# Redesigning a minibinder against a Lachnospiraceae DUF5067 protein

A methionine sits on a helical stretch of the target, directly after a pair of aspartates, putting a flexible, oily side chain beside negative charge. Nearby loops add a tyrosine, leucines and another methionine. This site belongs to a DUF5067 domain-containing protein from Lachnospiraceae, and the binder was a helical miniprotein of 76 residues. All structures and shifts in binding described here were predicted by computation, not observed in experiments.

Target sequence: MPELESAIARSLNETCEFTKDGQSLYTVTITGVSFTDRRAVVDTEEPEKILLVTYTYQSLTDDPVLVDDMSFRCIINDTEVAPPYYLTDQVMPELSVRDQPVTAELAYNVPANTEKAALYLTNTSNPEGDSFLVTASSIQ

Starting binder: RRLSPEELEELLEELLKQSPNPDPYEQYVYVKRRLRRYLTRELGYDEDEVREVVAEVMLAFARRRRRERQRRRRRR

The binder met the site with its second and third helices. Each design below made changes to the working design, meaning the best binder up to that point, and was compared with it.

## 1. Y28F and R51T

With Y28F and R51T, the modelled interaction got much weaker. The binder's Arg51, on helix 3, had hydrogen-bonded to the target's backbone at Asp69, Met70 and Phe72. The short threonine only rested against target Met70, while Phe28 kept the tyrosine's contacts on helix 2. The binder also lost Asp48's salt bridge to target Arg73 and Tyr25's hydrogen bond to the backbone of target Leu87. The starting binder remained the working design.

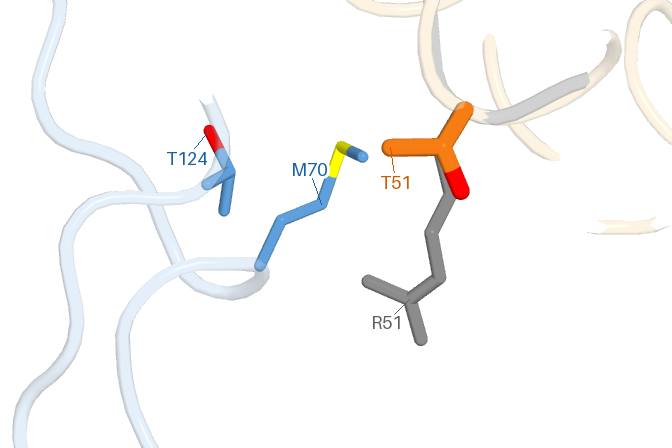
R51T near target Met70 and Thr124, with the old binder laid onto the new pose, the old side chain gray, the new one orange and target residues blue. Here and below, any dashes link polar atoms that lie close in one sampled model; a bond that most other predictions lack is treated as absent in the text.

## 2. L8K and Y25W

The design carrying L8K and Y25W was expected to be a stronger binder. Position 8, on helix 1, made no lasting target contact either way. On helix 2, Trp25 kept the hydrogen bond to the target's Leu87 backbone and lay against its Tyr86, Gln90 and Met92, giving up the tyrosine's hydrogen bond to Gln90. The broader ring plausibly covered this loop better, though it was not tested alone. Binder Tyr28 also gained a hydrogen bond to target Asp68. Both changes entered the working design.

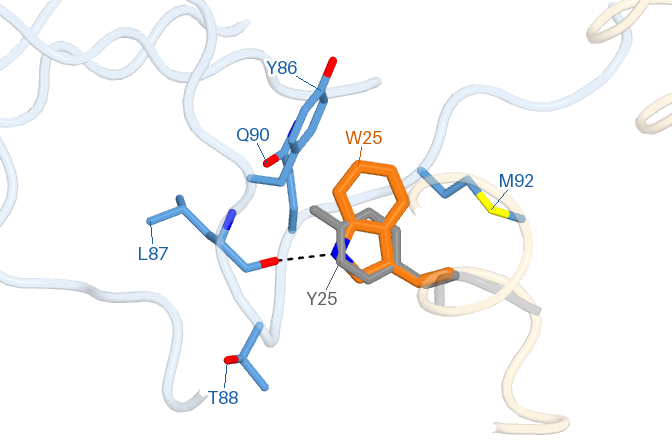
Y25W with target Tyr86, Leu87, Thr88, Gln90 and Met92.

## 3. V29I and M58Y

V29I and M58Y made the modelled interaction weaker. Binder Ile29 met target Tyr86 as valine had. On helix 3, Met58 had only grazed the target, whereas Tyr58 pressed against its Leu66, Asp68, Met92 and Pro93 and hydrogen-bonded to the Pro93 backbone. However, binder Tyr28 lost its contacts with Asp68, Met92 and Pro93, suggesting that the new ring displaced a neighbor. Neither change was kept.

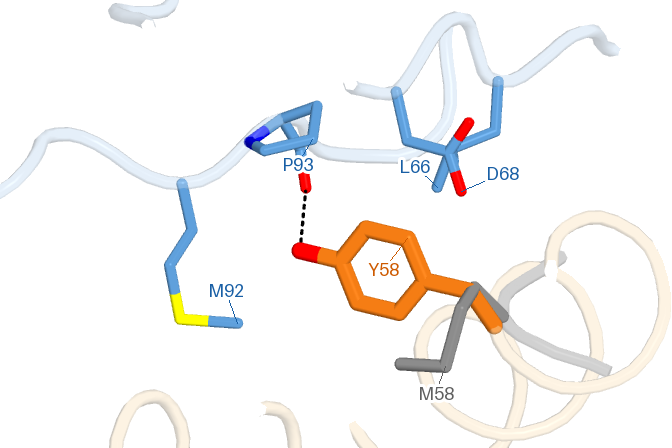
M58Y with target Leu66, Asp68, Met92 and Pro93.

## 4. Y28F and R51T

Y28F and R51T, now made alongside Trp25, left the modelled interaction about the same. Binder Phe28 could not hydrogen-bond to target Asp68, and Thr51 again gave up the arginine's backbone bonds, touching target Met70 and Thr124 instead. Unlike in design 1, the bond from binder position 25 to target Leu87 survived, so tryptophan may have made the interface more forgiving. The working design stayed as it was.

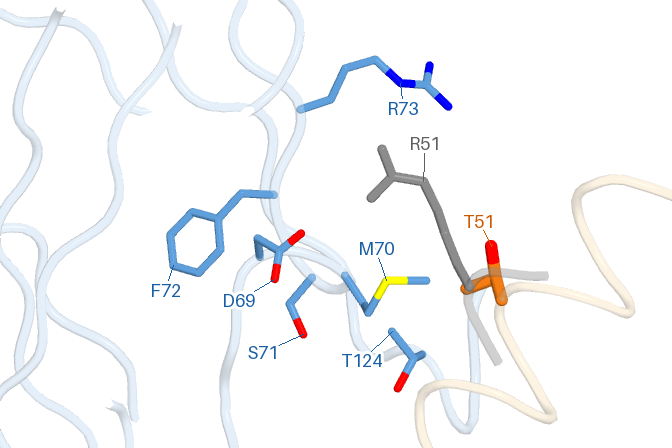
R51T with the target's Asp69 to Arg73 segment and Thr124.

## 5. Y28L and R51E

Combining Y28L with R51E gave what was expected to be a much weaker binder. No reliable bound arrangement emerged, so the new contacts could not be read. Glutamate cannot donate the hydrogen bonds that binder Arg51 had made, and its charge might be repelled near target Asp69, but the leucine's share was unknown. The pair was discarded.

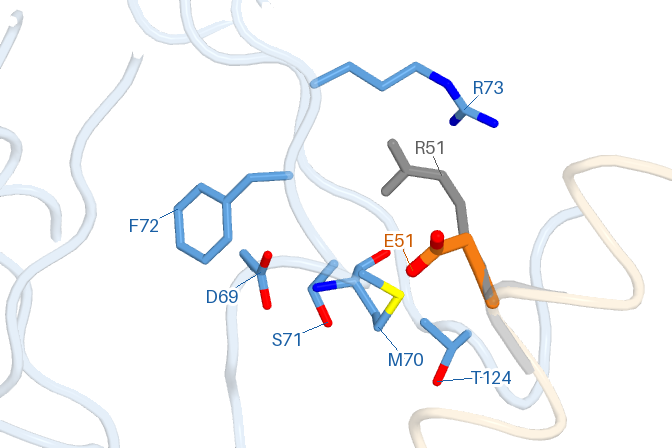
R51E near the target's Asp69 to Arg73 segment and Thr124, with the variant laid onto the earlier design's pose.

## 6. E47D and L59P

The modelled interaction became much weaker after E47D and L59P, both on helix 3. Binder position 47 lost only a faint contact with target Arg73. Leu59 had leaned on target Val65, and Pro59 met target Leu66 instead. Proline lacks the backbone NH that a helix needs, so it may have distorted the binder, which would fit the contacts lost farther away at binder Pro24, Lys32 and Arg33. Both changes were dropped.

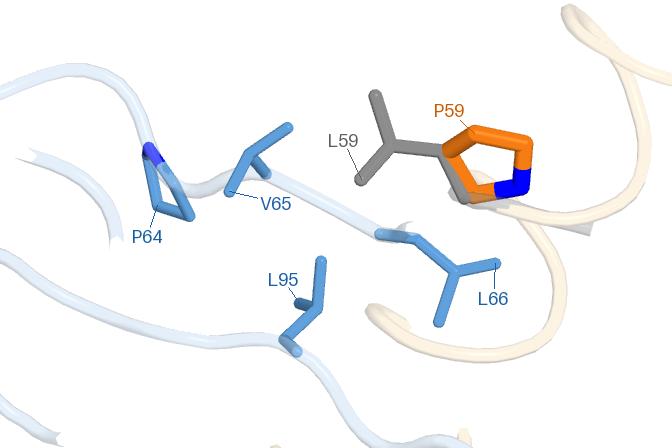
L59P with target Pro64, Val65, Leu66 and Leu95.

## 7. Y28V and A55S

Y28V together with A55S made the modelled interaction stronger. Binder Val28 surrendered the tyrosine's hydrogen bond to target Asp68 and only brushed target Met92. On helix 3, Ala55 had touched target Met70 and Thr124, and Ser55 now hydrogen-bonded to Thr124. A small hydroxyl-bearing side chain suits a threonine partner, but either change could have produced the gain. This became the working design.

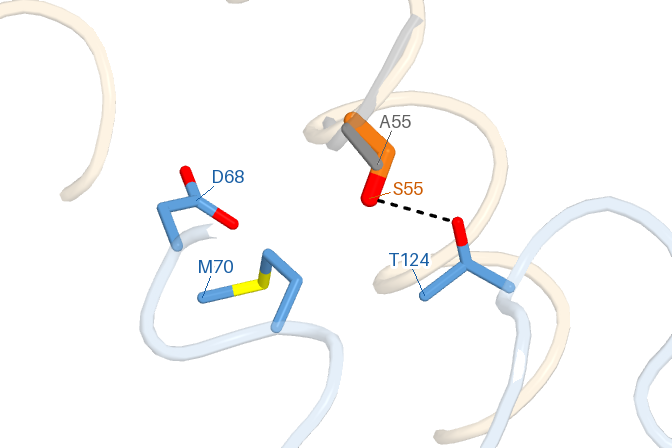
A55S with target Asp68, Met70 and Thr124.

## 8. R51Y and R63W

With R51Y and R63W, the design was expected to be a weaker binder. Binder Tyr51 touched target Met70 but made none of the arginine's backbone bonds, and the binder's links from Asp48 to target Arg73 and from Ser55 to target Thr124 disappeared. Farther along helix 3, Trp63 met target Pro64 and Leu95 as arginine had. The lost polar contacts seemed the likelier cause, and neither change was carried forward.

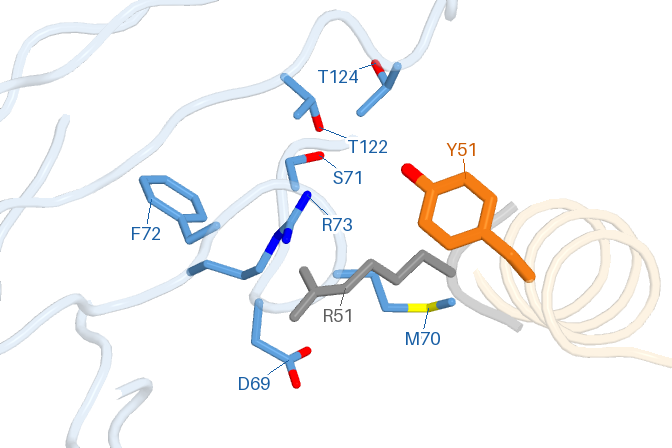
R51Y with the target's Asp69 to Arg73 segment, Thr122 and Thr124.

## 9. K32R and R65I

K32R and R65I left the modelled interaction much weaker. On helix 2, Arg32 preserved the lysine's salt bridges to target Asp68 and Asp69 and added contact with target Met70 and Tyr86. On helix 3, the uncharged Ile65 could not replace the arginine's salt bridge to target Glu94. That loss may have mattered, although the bulkier Arg32 could also have fitted poorly. The working design was unchanged.

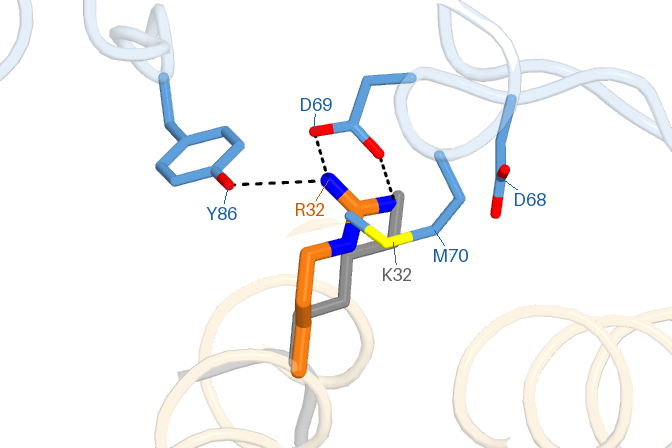
K32R with target Asp68, Asp69, Met70 and Tyr86.

## 10. K32R and R51N

Pairing K32R with R51N produced an expected binder that was much weaker. Binder Arg32 again bridged the target's aspartates, but Asn51 scarcely reached target Met70 and made no backbone bonds. The binder's Trp25 lost its hydrogen bond to target Leu87, and its Asp48 lost target Arg73, suggesting a disturbance across the interface. Neither change was retained, and K32R, never tested alone, remained under suspicion.

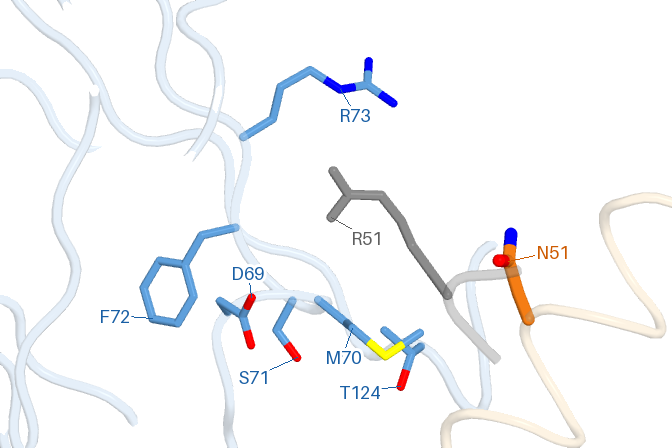
R51N with the target's Asp69 to Arg73 segment and Thr124.

## 11. R63K and R66A

After R63K and R66A, the modelled interaction was essentially unchanged. Binder Lys63 stayed against target Leu95 but let go of target Pro64, and Ala66 kept only a trace of its arginine's contact with Leu95. These contacts late in helix 3 apparently contributed little. The working design kept both arginines.

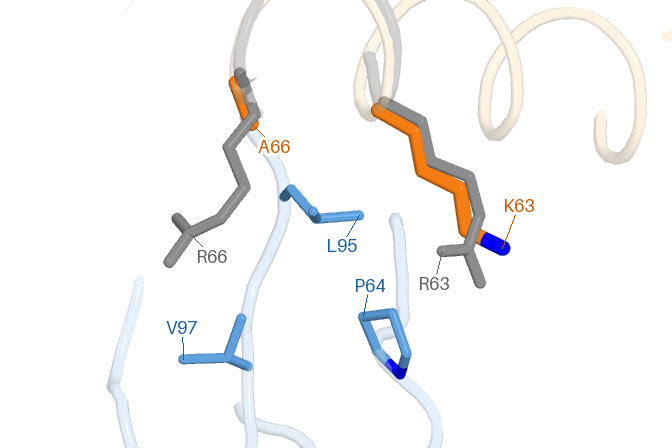
R63K and R66A with target Pro64, Leu95 and Val97.

## 12. R33P and L59F

The design with R33P and L59F was expected to bind about as well as the working design. Binder Arg33 had only skimmed target Asp43 and Tyr86, and proline made no lasting contact. Phe59 settled against target Pro64, Val65 and Leu95, which leucine had touched lightly. The ring suited this nonpolar patch, but any benefit was either small or offset by the proline in helix 2. Neither was adopted.

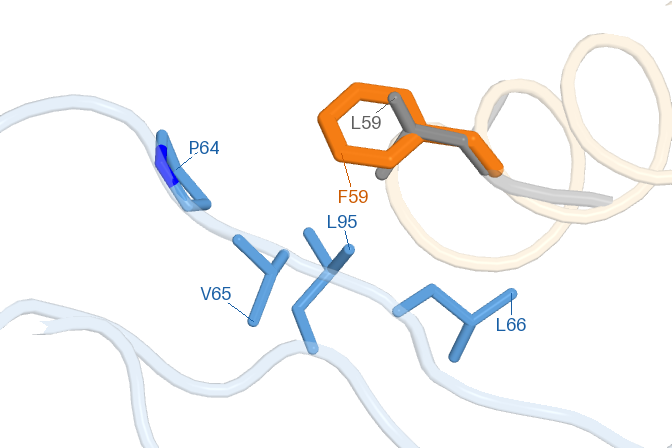
L59F with target Pro64, Val65, Leu66 and Leu95.

## 13. E52Q and V54T

E52Q and V54T made no clear difference to the modelled interaction. Binder position 52 remained at the fringe of target Thr124, with or without its charge. Thr54, similar in shape to valine, kept the contact with target Met70, so a hydroxyl seemed tolerable there. These helix 3 changes were set aside.

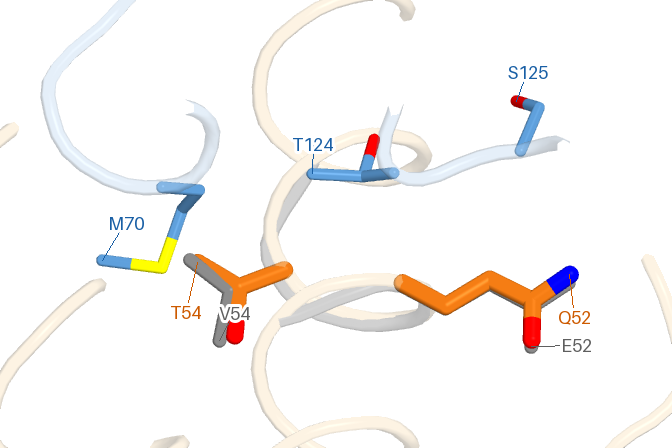
V54T and E52Q with target Met70, Thr124 and Ser125.

## 14. W25R and R63W

W25R and R63W gave a design expected to be a weaker binder. Binder Arg25 still touched target Met92 and hydrogen-bonded to the backbone of target Gln90, but it lacked the tryptophan's contact with Tyr86 and bond to Leu87. A flexible, charged chain probably covered this loop less well than a ring. Trp63 again kept the old contacts, though a cost from it could not be excluded. Both were rejected.

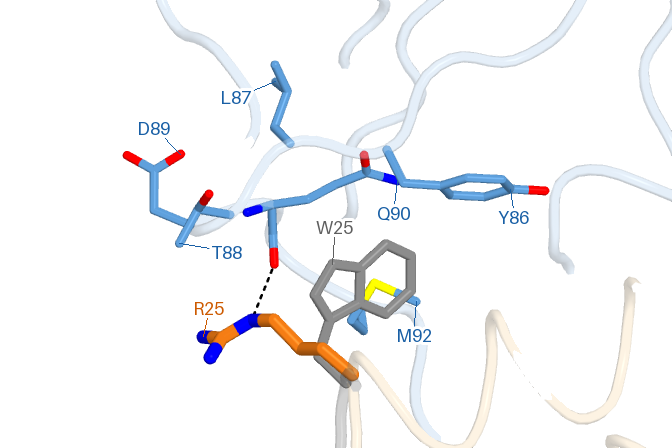
W25R with the target's Tyr86 to Gln90 loop segment and Met92.

## 15. R36D and S55N

The modelled interaction got weaker with R36D and S55N. Binder Asn55 still touched target Thr124 but lost the serine's hydrogen bond, perhaps because the longer amide did not fit the spacing. On helix 2, Asp36 lost only a glancing contact with target Met70, although reversing a charge near an acidic patch could also have hurt. The working design kept Arg36 and Ser55.

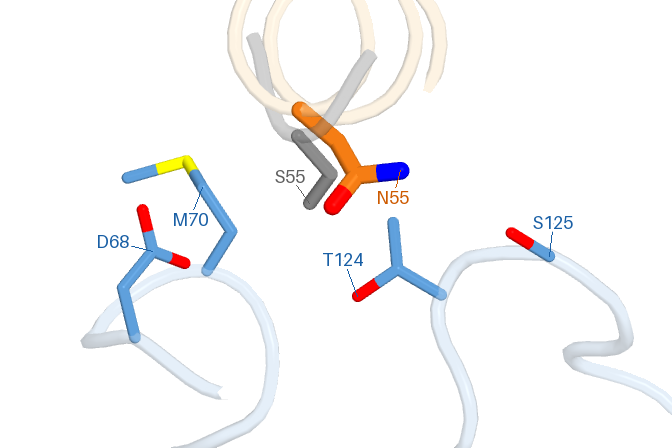
S55N with target Asp68, Met70, Thr124 and Ser125.

## 16. L59F and R69A

With L59F and R69A, the modelled interaction held roughly steady. Binder Phe59 again lay against target Pro64, Val65 and Leu95, while Ala69 gave up the arginine's marginal contact with target Glu94. As in design 12, fuller contact with this patch brought no evident gain, and the changes were not kept.

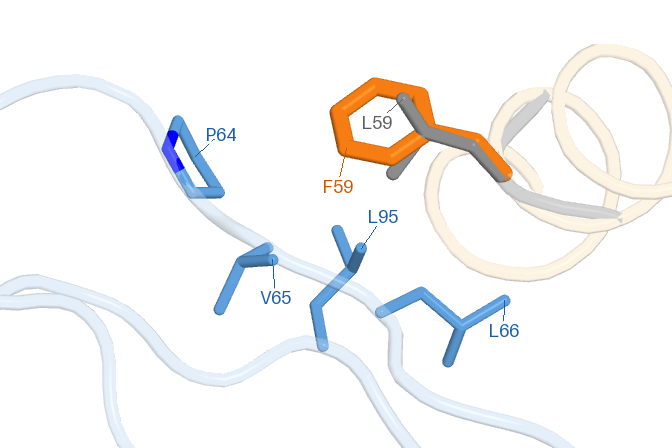
L59F beside target Pro64, Val65, Leu66 and Leu95.

## What the predictions favor

The best overall was design 7, which carried L8K, Y25W, Y28V and A55S and was expected to be a stronger binder than the start.

Final binder: RRLSPEEKEELLEELLKQSPNPDPWEQVVYVKRRLRRYLTRELGYDEDEVREVVSEVMLAFARRRRRERQRRRRRR

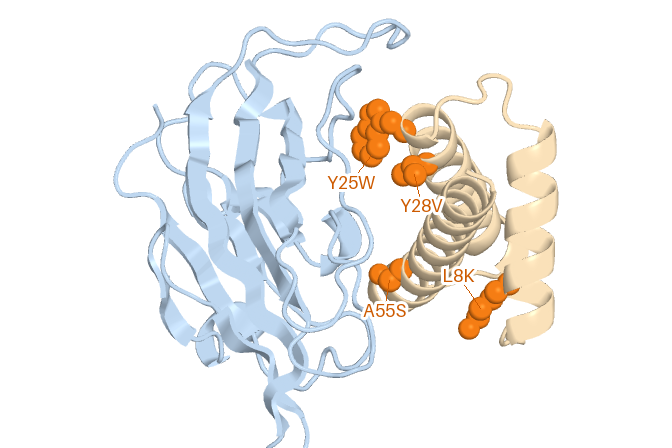
The whole final complex, with the target pale blue, the binder pale orange and side chains that differ from the start as orange spheres.

The predictions favor tryptophan at binder position 25, covering the target's Tyr86, Gln90 and Met92 and hydrogen-bonding to its Leu87 backbone. They favor arginine at 51, reaching the backbone around target Met70, with binder Asp48 paired to target Arg73. Replacing that arginine was tolerated only with threonine, and only once Trp25 was present. Serine suits position 55 opposite target Thr124, and binder Lys32 and Arg65 supply positive charge for the target's Asp68, Asp69 and Glu94. Position 28 needs no ring, and positions 52, 54, 66 and 69 appear permissive.

Because changes came in pairs, the cautions are inferences: avoid proline at binder position 59, tyrosine crowding in at 58, glutamate at 51, and changes that sacrifice the polar contacts at 25, 55 or 65. Arginine at 32 and tryptophan at 63 appeared only in designs predicted to be weaker. Overall, the predictions favor preserving well-placed hydrogen bonds and charge pairs over simply adding contact.